User: The target is the Clostridium peptidoglycan editing factor PgeF: MKNIGYLNQVHSDDIYIYNGLKYDGDALITNKRRIAIGVFTADCVPVLIYDKKNLVVAAIHSGWKGTLNCIVSKTIDTMINRYNSNIKDLEIYIGPHNMMCCYEVSEELIHTFKSSNIYKEAKISRGRKLSLQSCIEKQLRDKDITKNQIHLLNMCTYCSREYKFHSYRRNKEESGRMFSFIFIK

The starting nanobody, numbered sequentially: EVQLQASGGGLVQAGGSLRLSCAASGSSILGYEMAWYRQSPGKERELVAKSLNSKTDYADSVKGRFTISNDAAKNTVDLQMNSLKPEDTAVYYCNAESPLVLGPYFSDGDVWGQGTQVTVSS

Structure prediction before any mutation:
């Protein structure tokens, strides 16, 4: 491993190709070998993507803003346009995040998601509990990505008993950050 | 998950040829580093050949005699073995390894097929 790429994350839907510079954005893509790219989270959804044919990787930070703005779908579009990726060749990994069991949000935010064209018919919430994972899965289904291409950890950063995750919802400014990463050897 | 089945072994005279085949099931071999290893009695298992997409690498002892080839359509990786010598006698295993590293919460591991015996007589 020669280097580690990451962003100054700003809860956007801005996507960059790794080139050694640090950008304000929330997704990175590279086809360079031995260059690790990653994202920091403490409740937001880390999404890693692998194009197993073209050997392209992406790392995505998807909080509610990025999820609403479909950063995962946009990152896949960028992989298709810049690297000629095909949907059938993608593997998607969704790491630990604040899951619906603990991710309570305002009624206004629930309404915002349910009013969007992409999410209005999707099962993404129960009451004030929102599933960002379900939203991301909807983005993937709309791209014809199948269930066997999606690898879910299904561990909540707030309430998991199996691991001690960092969670901003639990610990606020005292929370650390977890780093989720991907690279080609 | 990918599962591997090696076949094509047998008894052959020195100077002869054999073609080993490794059939994959469960998922595509696309994106995996496919390899053949061999193990003789009392010896450590050794790499014979490996392939990632179009790039190949061979052990010095088999260069020019063995050829590894992937067929994504058939989901197989073959080892064509020519000019066989008695010292090529071994159990041959196929292996799939992802070149991908991701973490810390996800892991990938090697997948091994059951071996196929190759015996080269004088």
């Amino acid at each position: 491993m020669k280097n580690i790429g990451y962003l100054n994350q700003v809860h956007s839907d801005d996507i960059y190709i790794y080139n050694g510079l640090k950008y304000d954005g929330d997704a990175l893509i590279t086809n360079k070998r031995r260059i690790a790219i990653g994202v920091f989270t403490a409740d937001c959804v880390p999404v890693l993507i692998y194009d197993k044919k073209n050997l392209v990787v992406a790392a995505i930070h998807s909080g509610w803003k990025g999820t609403l703005n479909c950063i995962v779908s946009k990152t896949i579009d960028t992989m298709i346009n810049r690297y000629n990726s095909n949907i059938k060749d993608l593997e998607i990994y969704i790491g630990p995040h604040n899951m619906m069991c603990c991710y309570e949000v305002s009624e206004e935010l629930i309404h915002t998601f349910k009013s969007s064209n992409i999410y209005k018919e999707a099962k993404i919430s129960r009451g004030r509990k929102l599933s960002l994972q379900s939203c991301i899965e909807k983005q993937l289904r709309d791209k014809d990505i199948t269930k066997n291409q999606i690898h879910l950890l299904n561990m909540c950063t707030y309430c998991s008993r199996e691991y001690k995750f960092h969670s901003y919802r639990r610990n606020k400014e005292e929370s650390g950050r977890m780093f989720s990463f991907i690279f080609i050897k | 998950e990918v599962q591997l089945q090696a076949s094509g072994g047998g008894l052959v005279q020195a100077g002869g040829s054999l073609r080993l085949s490794c059939a994959a099931s469960g998922s595509s071999i696309l994106g995996y580093e496919m390899a053949w290893y061999r193990q003789s009695p009392g010896k450590e298992r050794e790499l014979v050949a490996k392939s990632l997409n179009s790039k190949t690498d061979y052990a010095d002892s088999v260069k020019g005699r063995f050829t590894i080839s992937n067929d994504a359509a058939k989901n197989t990786v073959d080892l064509q073995m020519n000019s066989l010598k008695p010292e090529d006698t071994a159990v041959y295993y196929c292996n799939a390894e992802s070149p991908l590293v991701l973490g810390p919460y996800f892991s990938d591991g090697d997948v091994w097929g059951q071996g196929t015996q190759v015996t080269v007589s004088s």

Advisor: Every structure and effect here is predicted, with no binding measurements involved.

User: The first variant has valine in place of the binder's Pro99, backbone-bonded to target Lys185, and phenylalanine in place of Tyr105, which touches target Pro96, Leu153 and Phe165. How well does it bind?

Advisor: Probably better than before, so both mutations are kept. Val99 retains the bond and adds target Ile184, while Phe105 adds target Tyr163. Extra hydrophobic contact from either may explain the gain.

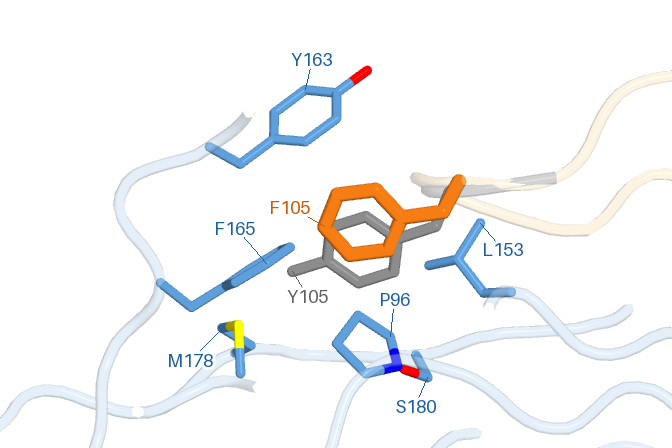
Phenylalanine replacing Tyr105 near target Pro96, Leu153, Tyr163 and Phe165, with the old side chain gray, the new orange and the target blue. Throughout, dashed lines are the polar contacts of just the one model drawn; a bond that most other predictions lack is treated as absent in the text.

User: Is binding gained or reduced with leucine in place of Phe105 and phenylalanine in place of Leu102, which lies against target Leu48, Tyr93 and Ile182?

Advisor: Reduced, the predictions say. Phe102 keeps those partners, while Leu105 loses target Pro96. The ring at 102 may fit less comfortably.

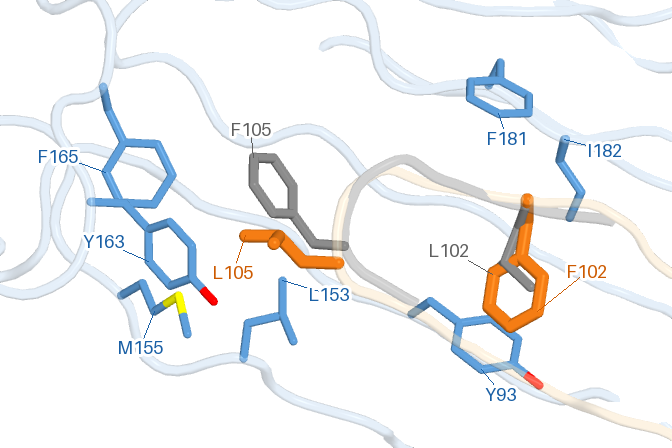
Leucine at 105 and phenylalanine at 102, near target Tyr93, Leu153 and Ile182.

User: Does tryptophan in place of Val99, with glutamate in place of Gly31, compromise recognition? The glycine's backbone bonds to target Tyr50 and Lys52.

Advisor: Yes, predicted recognition suffers. Trp99 trades target Ile184 for Arg33 and Leu55. Glu31 loses both hydrogen bonds, perhaps because this close approach needs glycine.

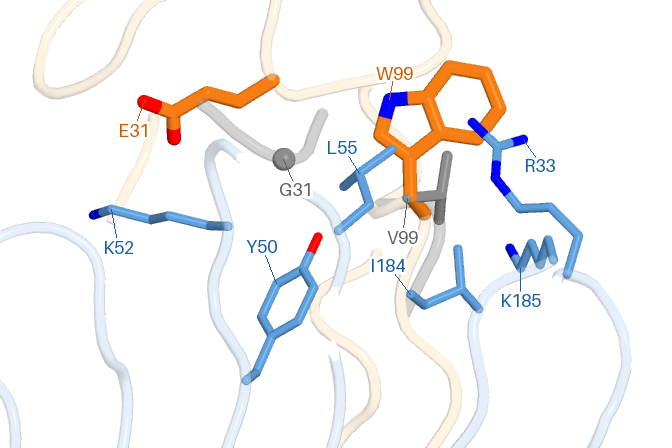
Tryptophan at 99 and glutamate at 31, near target Tyr50, Lys52 and Leu55.

User: Is methionine in place of Val99, with leucine in place of Phe105, tolerated?

Advisor: Yes, with predicted affinity about unchanged, so the best design so far stands. Met99 leaves target Ile184 but keeps its backbone bond, and Leu105 again loses target Pro96. That hints that Phe102 caused the earlier loss, unless methionine compensates here.

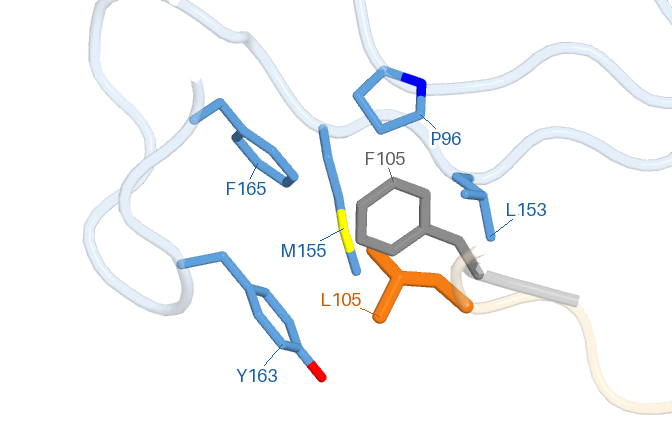
Leucine at 105 near target Leu153, Tyr163 and Phe165.

User: Take threonine in place of Ser28, arginine in place of Leu52, glutamate in place of Leu100 and methionine in place of Gly103. On the target, the originals respectively graze Lys52, touch Leu55, cover Tyr50, Tyr93 and Ile182, and backbone-bond to Phe181. What happens to the interaction?

Advisor: It is predicted to loosen greatly, leaving no reliable binding geometry. Putting charges against hydrophobic surface is a plausible cause, but no single mutation can be blamed.

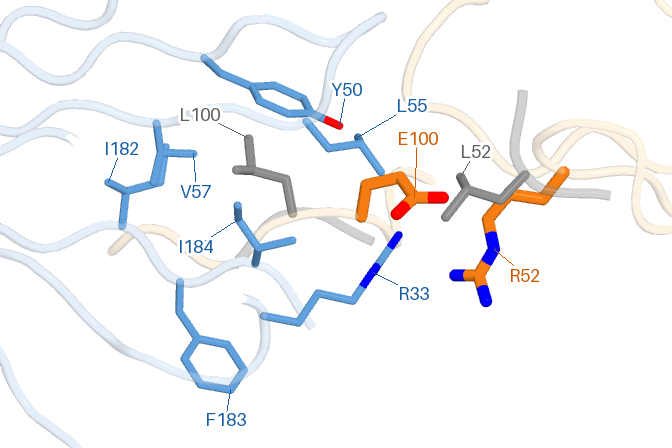
Glutamate at 100 and arginine at 52, near target Tyr50, Leu55 and Ile182.

User: At positions already described, how well does it bind with serine in place of Leu52, isoleucine in place of Val99, alanine in place of Leu100 and lysine in place of Leu102?

Advisor: Probably about as well as before, and nothing is kept. Ser52 lets go of target Leu55, which Ile99 picks up. Ala100 retains only target Tyr50, and Lys102 still meets target Tyr93 and Ile182, presumably through its hydrocarbon stem. The preserved backbone bonds may cushion these changes.

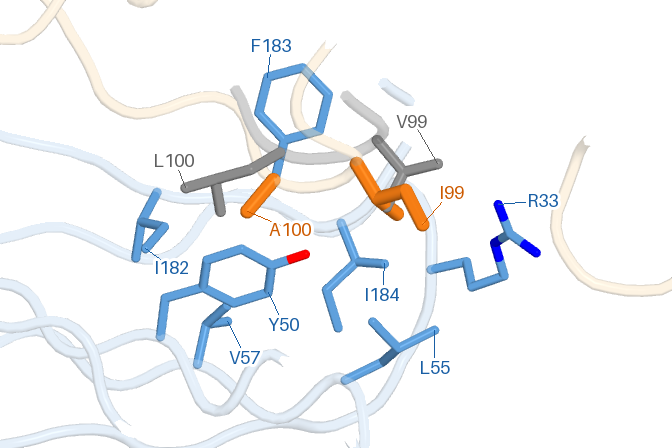
Isoleucine at 99 and alanine at 100, near target Tyr50, Leu55 and Ile182.

User: Is binding gained or reduced with serine in place of Val99 and leucine in place of Pro104, which just brushes target Phe179, Ser180 and Phe181?

Advisor: Sharply reduced in the prediction, with no dependable placement. Serine offers less hydrophobic surface, and losing proline may slacken the CDR3 loop.

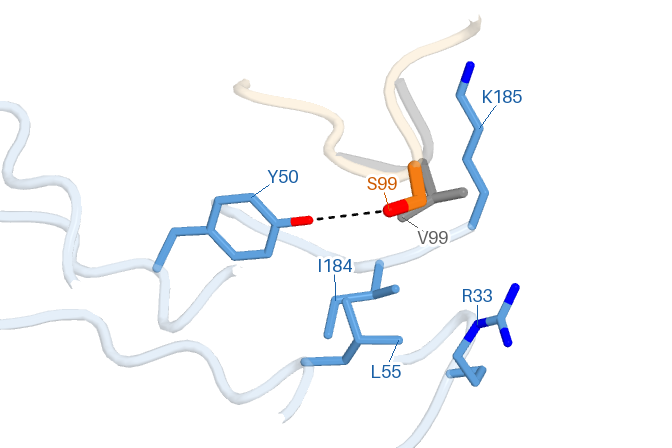
Serine at 99 near target Ile184 and Lys185.

User: The binder's Asn53 bonds to the backbone of target Lys52 and Lys53. Val101 backbone-bonds to target Phe183 and touches Lys185. Does histidine in place of Asn53, with isoleucine in place of Val101, compromise recognition?

Advisor: Yes, severely: no convincing complex is predicted. Histidine may fail to reproduce asparagine's hydrogen bonds, though isoleucine could also contribute.

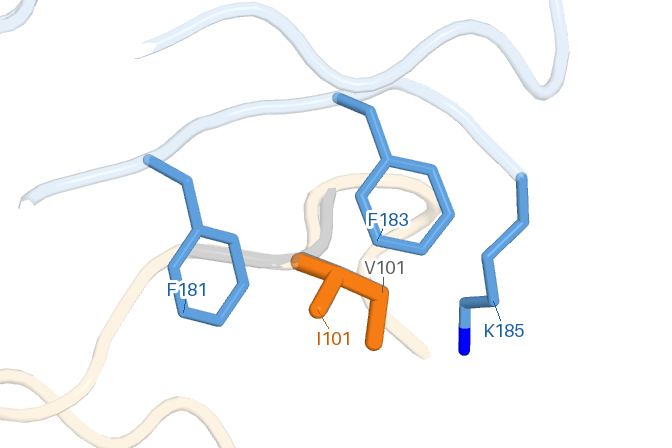
Isoleucine at 101 near target Phe181, Phe183 and Lys185.

User: Is glutamate in place of Val101, with serine in place of Gly103, tolerated?

Advisor: Yes, and predicted affinity even improves, making this the best design so far. Both backbone bonds survive, Glu101 forms a salt bridge with target Lys185, and Ser103 nestles against target Phe181. The binder's Pro104 now meets target Pro96 and Leu153, while Phe105 moves onto target Leu48, Tyr93, Ile94 and Gly95, keeping Leu153. Either the charge pairing or the reseated loop could be responsible.

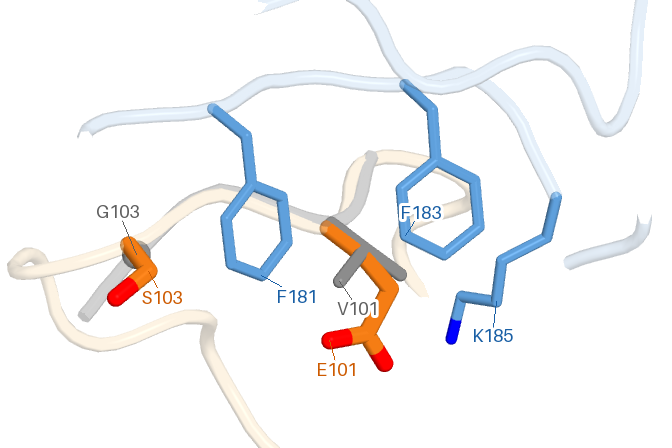
Glutamate at 101 and serine at 103, near target Phe181, Phe183 and Lys185.

User: What happens to the interaction with leucine in place of that Pro104 and arginine in place of Ser107, which has no lasting contact?

Advisor: It loosens greatly in the model. Neither newcomer holds the target, and the binder's Phe105 leaves target Leu48 and Tyr93. Proline's rigidity may be what positions that ring.

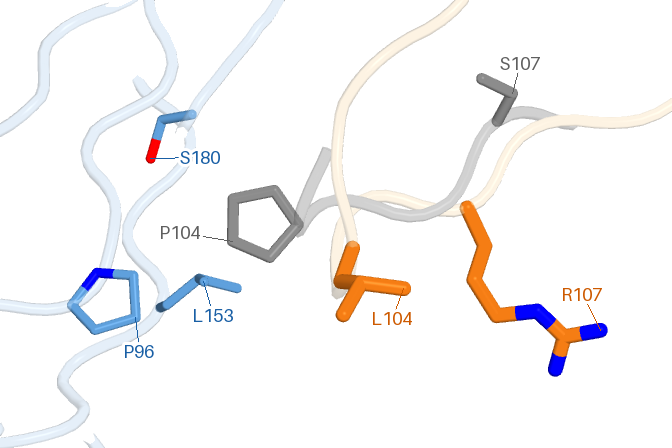
Leucine at 104 and arginine at 107, with target Pro96, Leu153 and Ser180.

User: How well does it bind with arginine in place of Ser107 and aspartate in place of Ser98, whose backbone bonds to target Lys185?

Advisor: Probably about as well as before, so neither is adopted here. Asp98 keeps the bond and Arg107 hydrogen-bonds to target Tyr93, but the Glu101 salt bridge disappears, possibly cancelling any gain. This also points to Leu104 as the previous variant's problem.

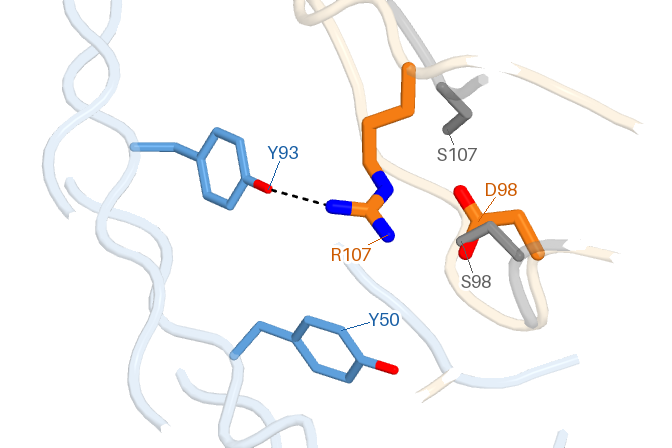
Aspartate at 98 and arginine at 107, with target Tyr50 and Tyr93.

User: The binder's Leu30 rests on target Lys52 and Lys53. Is binding gained or reduced with glycine in place of Leu30, methionine in place of Leu52, phenylalanine in place of Leu102 and isoleucine in place of Phe105?

Advisor: Predicted binding falls steeply, and the binder's position becomes uncertain. Reshaping four hydrophobic contacts together may be too much.

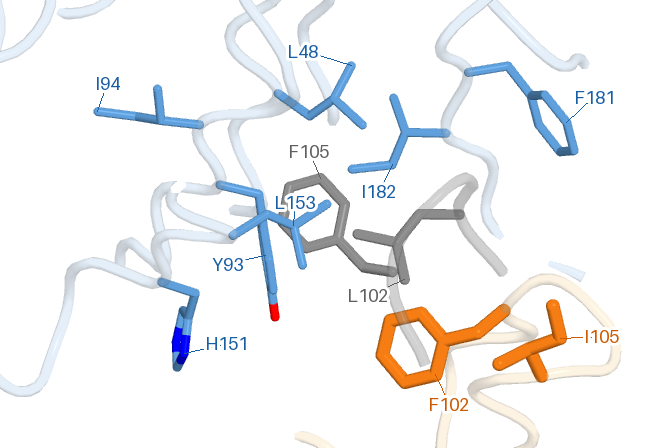
Isoleucine at 105 and phenylalanine at 102, overlaid on the earlier design's pose near target Leu48, Tyr93 and Ile182.

User: Take aspartate in place of Ser98, leucine in place of Pro104 and, at two positions without stable contacts, threonine in place of Ser54 and asparagine in place of Asp110. Is recognition compromised?

Advisor: Yes, heavily, by prediction. Asp98 keeps its bond, and Thr54 and Asn110 stay unengaged. The binder shifts, with Leu104 taking target Leu48 and Tyr93 from Phe105, and Gly31 losing its bond to target Tyr50. Leucine seems to compete for the ring's site.

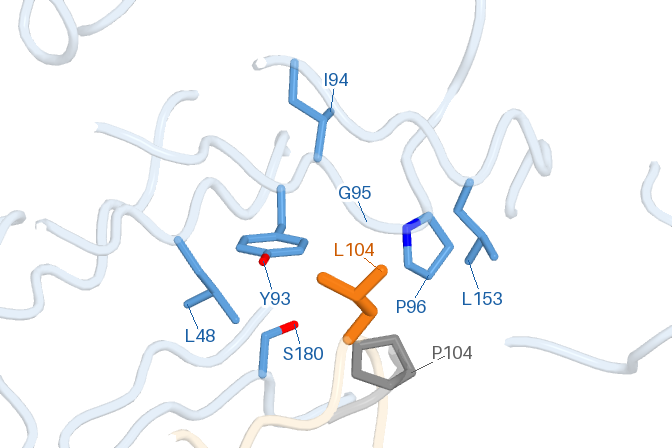
Leucine at 104 near target Leu48, Tyr93 and Gly95.

User: Is isoleucine in place of Glu101, with asparagine in place of Phe105, tolerated?

Advisor: No, much predicted affinity is lost. Ile101 keeps the backbone bond without the salt bridge, and Asn105 disengages. A small polar group probably suits that hydrophobic patch poorly.

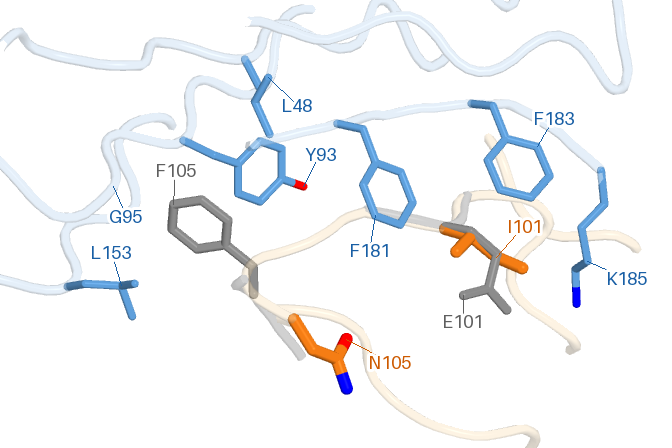
Isoleucine at 101 and asparagine at 105, near target Tyr93, Leu153 and Lys185.

User: What happens to the interaction with isoleucine in place of Leu30 and leucine in place of Pro104?

Advisor: It is expected to loosen greatly. Ile30 keeps both target lysines, but the binder shifts again as Leu104 settles on target Leu48 and Tyr93, and Phe105 moves toward target Tyr163 and Phe165. Losing proline is the likelier cause.

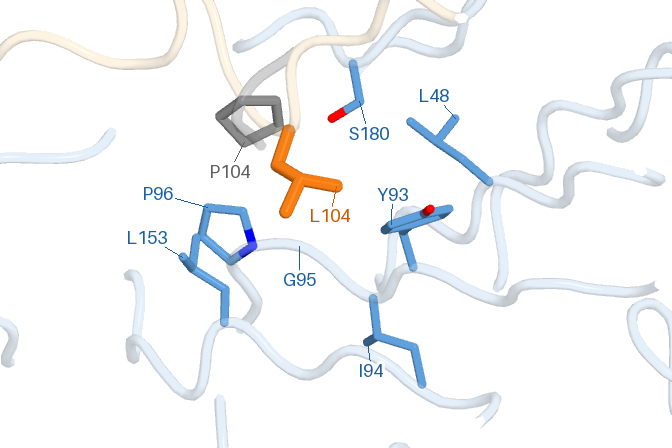
Leucine at 104 near target Leu48, Tyr93 and Leu153.

User: How well does it bind with aspartate in place of both Ser54 and Ser98, arginine in place of Ser107 and asparagine in place of Asp110?

Advisor: Probably better than before, so all four are kept. Asp98 retains its backbone bond, Arg107 bonds to target Tyr93, and the Glu101 salt bridge is lost. Asp98 and Arg107 were neutral as a pair, implicating Asp54 or Asn110, but neither steadily touches the target, so contacts don't explain the gain.

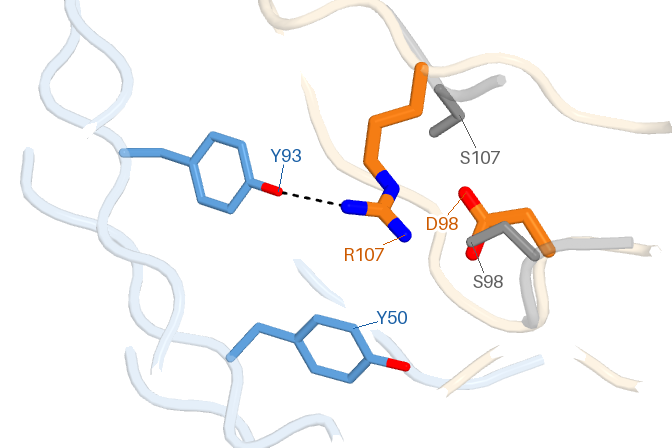
Aspartate at 98 and arginine at 107, with target Tyr50 and Tyr93.

User: Which design is best overall, and what does this target want?

Advisor: That last variant, predicted with a confident interface to bind far better than the start: EVQLQASGGGLVQAGGSLRLSCAASGSSILGYEMAWYRQSPGKERELVAKSLNDKTDYADSVKGRFTISNDAAKNTVDLQMNSLKPEDTAVYYCNAEDVLELSPFFRDGNVWGQGTQVTVSS

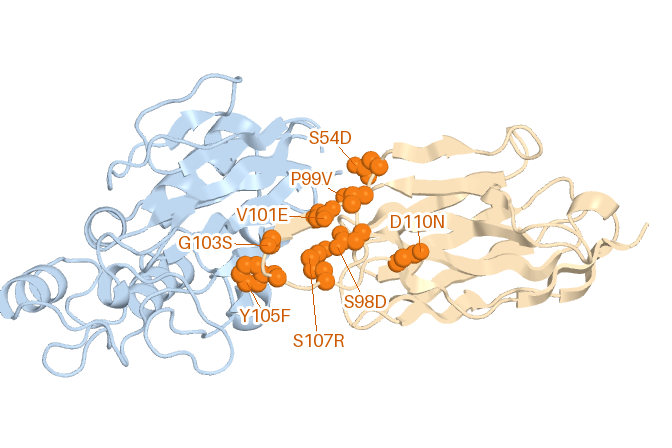
The final complex, with the target pale blue, the binder pale orange and changed side chains as orange spheres.

The predictions favor a CDR3 that pairs like a strand, with binder positions 99, 101 and 103 backbone-bonded to target Lys185, Phe183 and Phe181. Position 99 suits a medium hydrophobic residue, 101 accepts glutamate even without its salt bridge, and 103 suits small serine. Leu100, Leu102 and Phe105 cover the hydrophobic surface around target Leu48, Tyr50, Tyr93, Leu153 and Ile182, with some latitude at 100 and 102. Pro104 appears to hold the loop's shape, while Gly31 and Asn53 secure the region around target Lys52.

Above all, the predictions disfavor leucine at 104, since every variant carrying it fares far worse. Phenylalanine at 102, asparagine at 105 and replacements of Gly31 or Asn53 also look risky, although each appears only alongside other mutations.